Biochemist: The target is an SMI1 / KNR4 family protein from Methanobacterium: MKESYPDQFMVSYENKKKSYLFNLKWEDTHLVLKELSDDQPDMQENITPTASEWLDFWHRMDEIGIWDWYGEYIMTCSDACMEGDEWEIHILYGDVRIESYGANSYPSTFREFVKSLEELTGVVIEFIQED

The starting nanobody, numbered sequentially along its chain, is: QVQLVESGGGLVQAGDSLRLSCAASGLTLSTYVMGWFRQAPGREREFVASISWAGRLEYGTDSVKGRFAISRDNAKNTMYLQMNSLKPEDTAVYYCAADDEWGFDREYDYWGQGTQVTVSS

Modelled complex:
Amino acid sequence: MKESYPDQFMVSYENKKKSYLFNLKWEDTHLVLKELSDDQPDMQENITPTASEWLDFWHRMDEIGIWDWYGEYIMTCSDACMEGDEWEIHILYGDVRIESYGANSYPSTFREFVKSLEELTGVVIEFIQED
Amino acid sequence: QVQLVESGGGLVQAGDSLRLSCAASGLTLSTYVMGWFRQAPGREREFVASISWAGRLEYGTDSVKGRFAISRDNAKNTMYLQMNSLKPEDTAVYYCAADDEWGFDREYDYWGQGTQVTVSS
């Protein structure tokens, strides 16, 4: 039987233009989601994805190639980039792991990762929408 | 029970180097934002450096940046602060700290007891 739960799972996303913070952390048996927004009260919720939902998530992580993302995605630029977003990921699942962070720069499959998080948690993440 | 234990402090001459260690037990260091702080007598505690659970580094002041380097060894569950080109104004008690809520309240949940660093001219 394949293990469905992560050993370590932490995701953080901050959108400074919207004053939005999103934090998702695995706490032994469940995910703790925390959100901070200027327009809403701070929110904290425990989320317990099923084993099947976790296995679907890991399959999608393999498909997007998350384990081969670089450790750093930083766009160094002038004032035009200062008020964008920041993100951090720390995942350990069996023999695979990723530690990656970025500011205003993203791996090519980052949007697919965010969608996978939304499917895992049932929560909409206010990621910057670029058409 | 969470414990953070600093070591490596001491009395040194200006221009010397020291490496501080922060050994963690009761928590997995790589899943926290870990930080170093310092406090000289009669002064407020000052942020020195931090390392996030994804490896992102931050440093407090320009005088620290370029002379101090924070790092961690996840296998040993230990964080380090390499301090080079020490100056008398670096004299302080140095504390390590851990925070599990990056971006929310900017407060560290666990603190060590501190290690004294004294830099003589």

Structural biologist: All structures and binding changes here are computed predictions, not measurements.

Biochemist: What does W53→F do in the nanobody's CDR2?

Structural biologist: W53 lies against the target's M10, V11, S12, E88, I89 and H90, with a backbone hydrogen bond to H90. The variant ranks far higher and becomes the best design so far. F53 keeps M10, E88, H90 and that bond. In CDR3, D100 gains a salt bridge to target K25, and W102 trades target S12 and E88 for N23 and L24. The smaller ring may let the loops settle better.

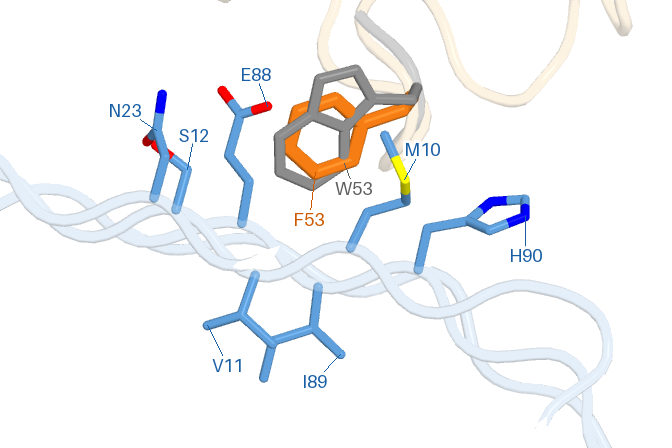
W53→F by target M10, E88 and H90, with the old side chain gray, the new one orange and target residues blue. Each close-up shows one of several predicted models, with close polar atoms joined by dashes; the text follows the consensus of the predictions, so the two can differ.

Biochemist: And next door, A54→D?

Structural biologist: A54 rests on target E88 and Y101. Computed binding goes down sharply, and no reliable pose emerges. A carboxylate so near E88 would probably be repelled or crowded.

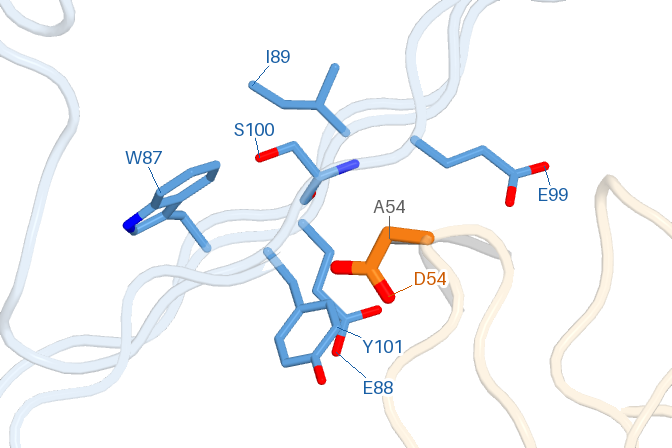
A54→D laid onto the earlier pose, near target E88 and Y101.

Biochemist: What about adding a hydroxyl with F53→Y?

Structural biologist: F53 contacts target M10, E88 and H90. Tyrosine is a poorer predicted binder, so phenylalanine stays. Y53 adds a hydrogen bond to target S12, but the nanobody's W102 loses L24 and its F104 loses K34 and E35. Accommodating the hydroxyl may displace CDR3.

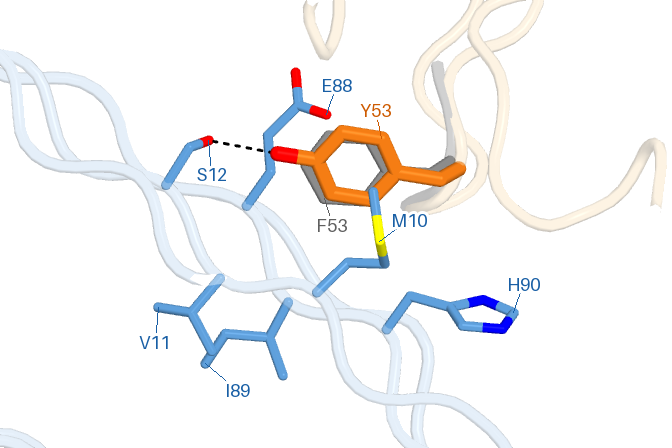
F53→Y among target M10, S12, E88 and H90.

Biochemist: How does F104→I fare in CDR3?

Structural biologist: F104 covers target L21, N23, K34, E35 and L36. The variant ranks about level and is not kept. Isoleucine retains L21, N23 and L36, suggesting that this greasy patch can do without an aromatic partner.

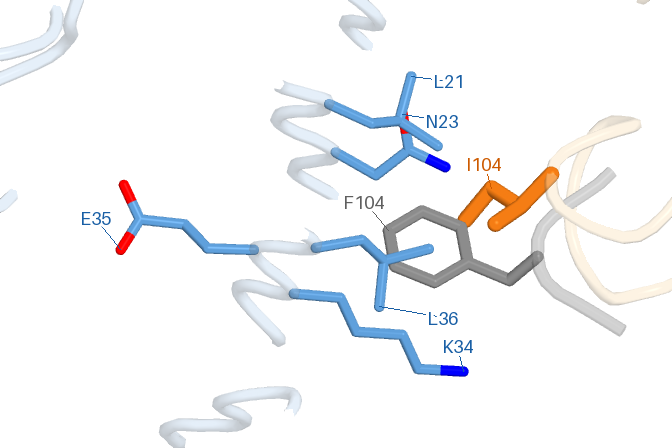
F104→I beside target L21, N23 and L36.

Biochemist: In CDR2, what happens with G55→E?

Structural biologist: G55 only grazes target E99 and Y101. The variant comes out far behind in the prediction, with no trustworthy placement. Glutamate may repel E99, or the loop may need glycine's backbone freedom.

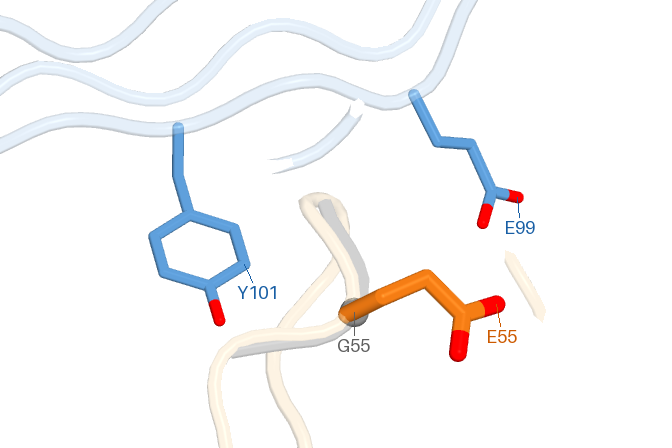
G55→E laid onto the earlier pose, near target E99 and Y101.

Biochemist: And F53→D?

Structural biologist: The ring sits against target M10, E88 and H90. Aspartate is predicted to diminish binding greatly, leaving the pose uncertain. It presumably sacrifices nonpolar packing while bringing negative charge toward E88.

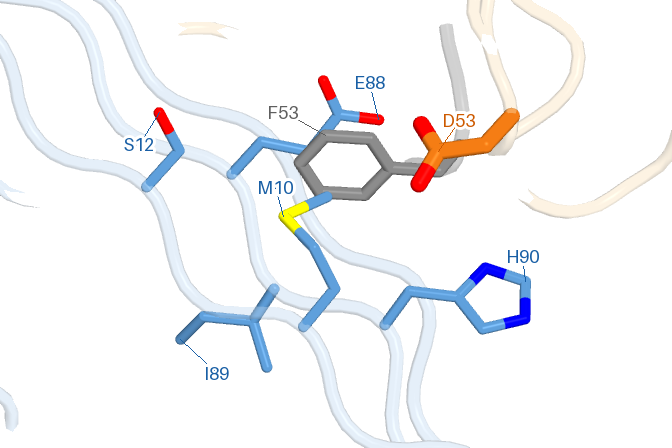
F53→D with target M10, E88 and H90.

Biochemist: What does T31→E do in CDR1?

Structural biologist: T31 touches target Q8 and M10. Computed binding goes up, and this becomes the best design so far. E31 holds both contacts and adds a hydrogen bond to Q8, which plausibly explains the gain, although the nanobody's D100 loses its salt bridge to target K25.

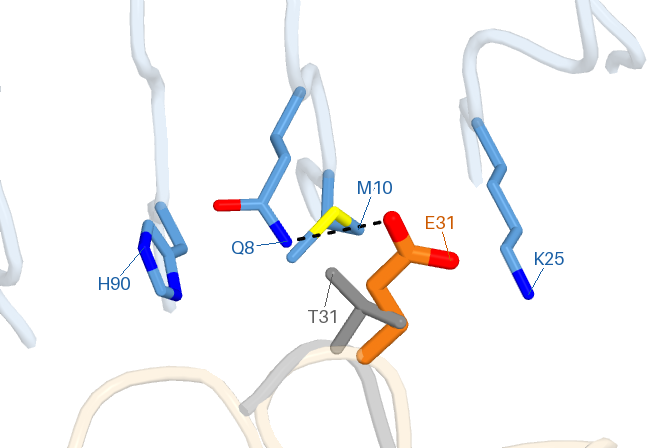
T31→E near target Q8, M10 and K25.

Biochemist: How about a positive charge, A54→R?

Structural biologist: Alanine's methyl group nestles against target E88 and Y101. Arginine ranks far lower and yields no dependable pose. Since both charges fare badly here, lack of room is the likelier explanation.

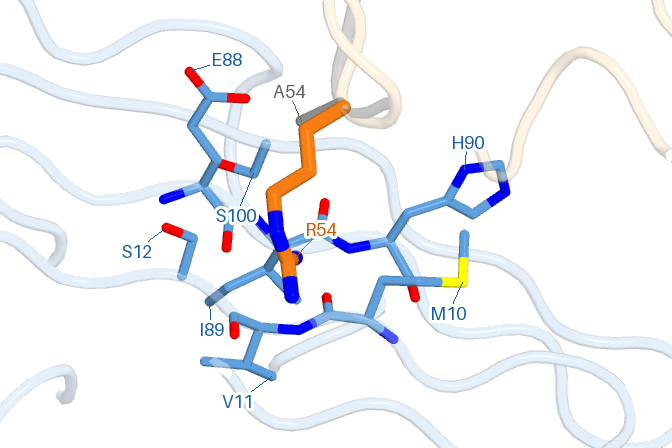
A54→R laid onto the earlier pose, near target M10, E88 and H90.

Biochemist: And S30→V in CDR1?

Structural biologist: S30 hydrogen-bonds to target Q8. Predicted binding is essentially unchanged, so serine stays. Valine merely brushes target Q8, M10, H90 and E99. The nanobody's E31 swaps its Q8 hydrogen bond for a salt bridge to target K25, perhaps offsetting the losses.

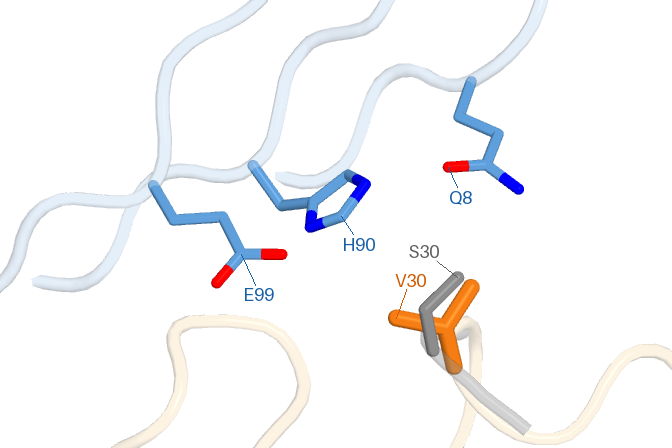
S30→V beside target Q8, H90 and E99.

Biochemist: What comes of F53→P?

Structural biologist: In the best design so far, F53 contacts target M10, S12, E88, I89 and H90, with the backbone bond to H90. Proline is a much poorer predicted binder, without a credible pose. It removes the aromatic surface and the backbone NH, and may distort the loop.

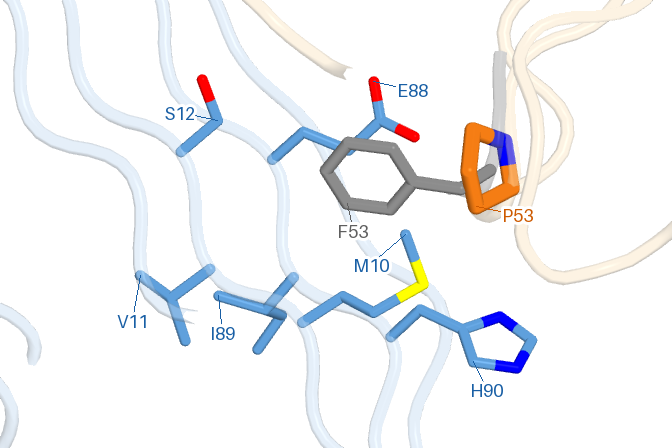
F53→P among target M10, S12, E88, I89 and H90.

Biochemist: And S30→N?

Structural biologist: Serine's contact is that hydrogen bond to target Q8. Asparagine comes out ahead in the prediction and is carried forward. N30 keeps the bond and also leans on target H90, so its advantage is probably extra reach with polarity preserved.

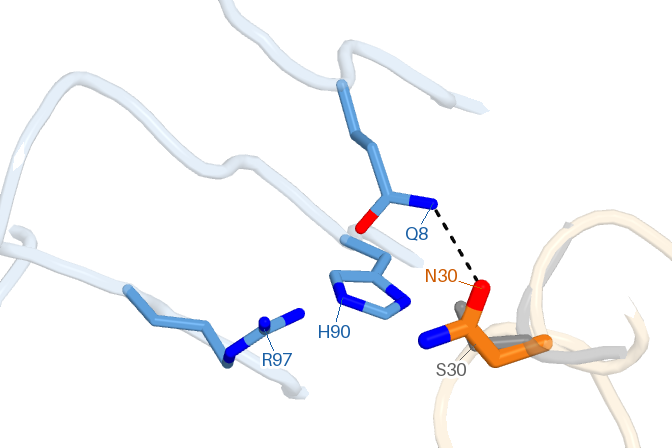
S30→N near target Q8, H90 and R97.

Biochemist: What about another hydrophobic residue, F53→L?

Structural biologist: Phenylalanine spans the target strands carrying M10 and H90. With leucine, computed binding goes down steeply and no convincing pose appears. Hydrophobicity alone seems insufficient, and the flat ring probably matters.

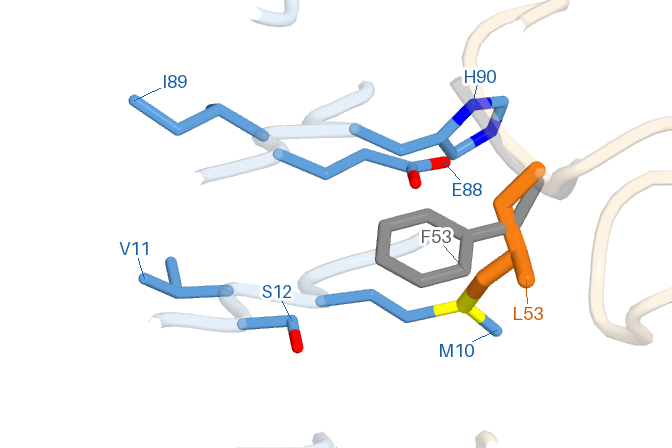
F53→L by target M10, I89 and H90.

Biochemist: How does F53→D behave now that N30 and E31 are present?

Structural biologist: The ring it replaces touches target M10, S12, E88, I89 and H90. Again the variant ranks far lower, with an unreliable pose. The CDR1 mutations apparently cannot make up for the missing ring.

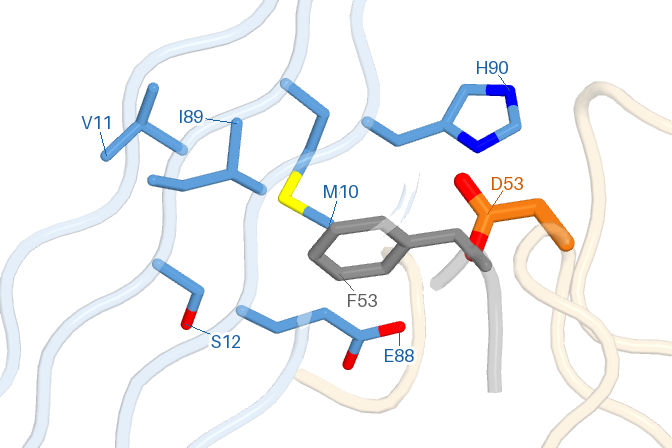
F53→D near target S12, E88 and H90.

Biochemist: What does D100→E do in CDR3?

Structural biologist: D100 has no consistent target contact at this stage. The mutation is predicted to boost binding, giving a new best design so far. E100's only notable neighbor on the target is the like-charged E27, so the contacts don't explain the gain.

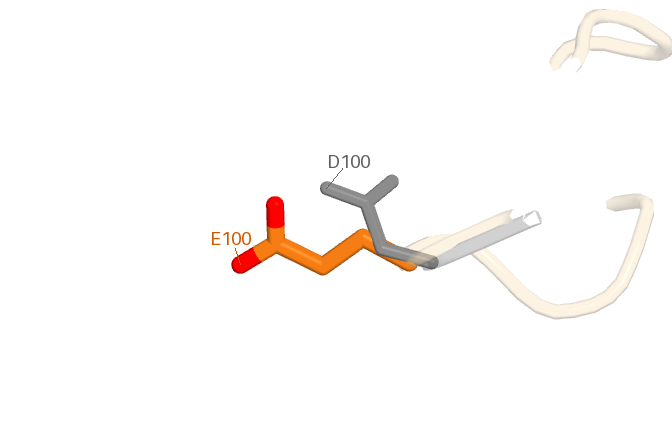
D100→E, with no target residue close enough to be drawn.

Biochemist: And R56→P in CDR2?

Structural biologist: R56 forms a salt bridge with target E86 and lies along E88 and Y101. The variant falls far behind in the prediction and cannot be placed reliably. Losing a positive charge on this acidic patch could be responsible, as could proline's constraint on the backbone.

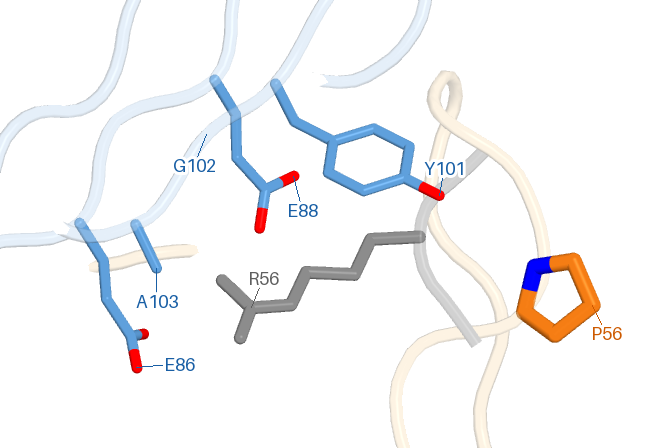
R56→P laid onto the earlier pose, near target E86, E88 and Y101.

Biochemist: What about F53→L with E100 in place?

Structural biologist: F53 still meets target M10, S12, E88, I89 and H90. Leucine is once more a far poorer predicted binder, with no settled pose. Its branched shape probably cannot reproduce the ring's packing.

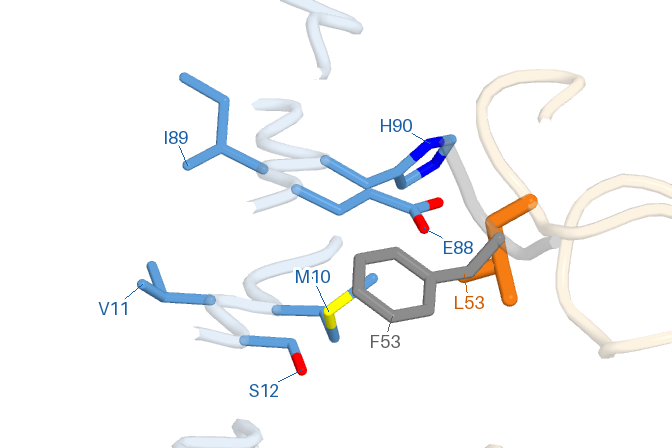
F53→L among target M10, E88 and H90.

Biochemist: And an uncharged side chain, A54→Q?

Structural biologist: A54 remains tucked against target E88 and Y101. Glutamine is predicted to diminish binding heavily, and the pose is doubtful. With acidic, basic and neutral replacements all ranking far lower, size looks like the shared problem.

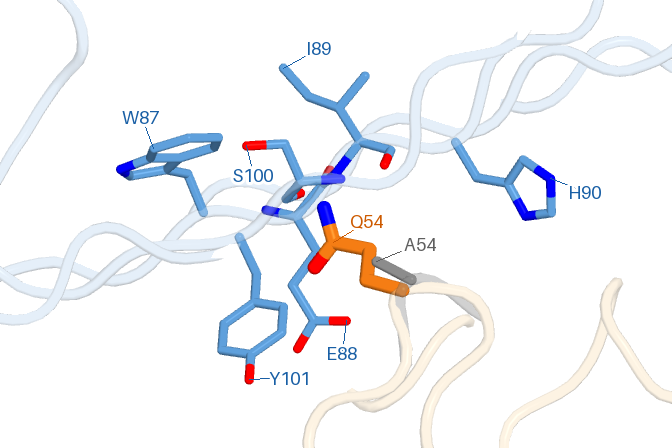
A54→Q laid onto the earlier pose, near target E88, S100 and Y101.

Biochemist: What happens on restoring tryptophan, F53→W?

Structural biologist: F53 has its contacts with target M10, S12, E88, I89 and H90. The reversal ranks far lower and is dropped. W53 keeps only M10 and H90, including the backbone bond, while the nanobody's E31 loses a salt bridge to target K25 and its W102 loses M10. The larger ring seems to disturb the neighboring loops.

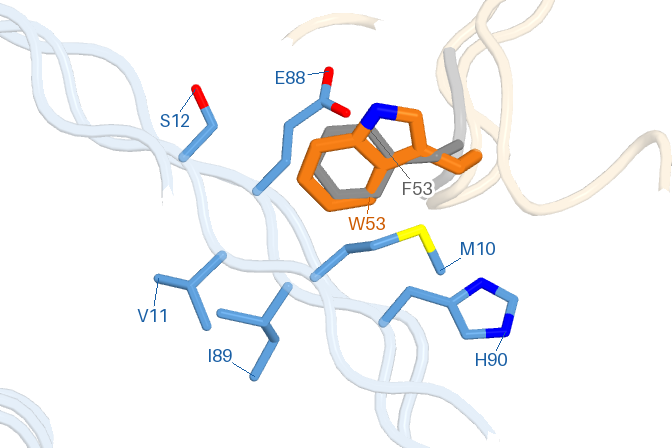
F53→W beside target M10, E88 and H90.

Biochemist: Which design is best overall?

Structural biologist: S30→N + T31→E + W53→F + D100→E ranks far higher than the start and has a confidently predicted interface. Its sequence is: QVQLVESGGGLVQAGDSLRLSCAASGLTLNEYVMGWFRQAPGREREFVASISFAGRLEYGTDSVKGRFAISRDNAKNTMYLQMNSLKPEDTAVYYCAADEEWGFDREYDYWGQGTQVTVSS

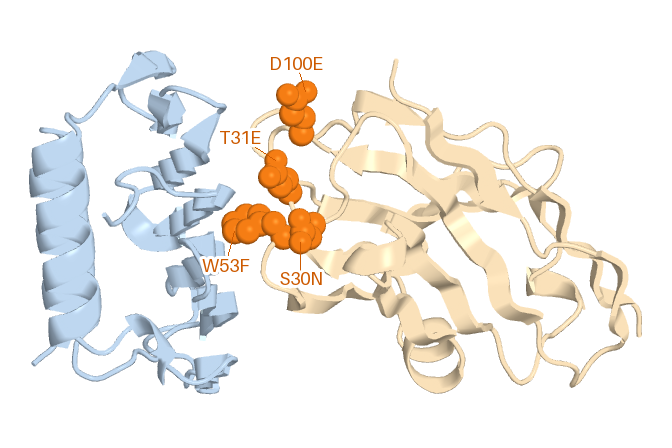
The final complex, with the target pale blue, the nanobody pale orange and the mutated side chains as orange spheres.

Biochemist: So what does this target want from a binder?

Structural biologist: The predictions favor phenylalanine at nanobody position 53, lying across the target strands at M10 and H90 with a backbone hydrogen bond to H90. Larger aromatics rank lower, and the nonaromatic replacements tried lose the pose. Beside it, they favor small A54 and G55, and R56 paired with target E86. The nanobody's S52 and framework R72 also engage the acidic surface, at E88 and E99, though neither is varied.

In CDR1, they favor polar side chains with some reach: N30 for target Q8 and H90, and E31 for Q8 and K25. In CDR3, position 104 accepts phenylalanine or isoleucine against target L21 and L36, and E100 is preferred to aspartate for unclear reasons. The nanobody's E101 and W102, also untested, supply a salt bridge to target K34 and packing around N23 to K25. The predictions argue against bulk at 54, acidic residues at 53 to 55, and proline at 53 or 56.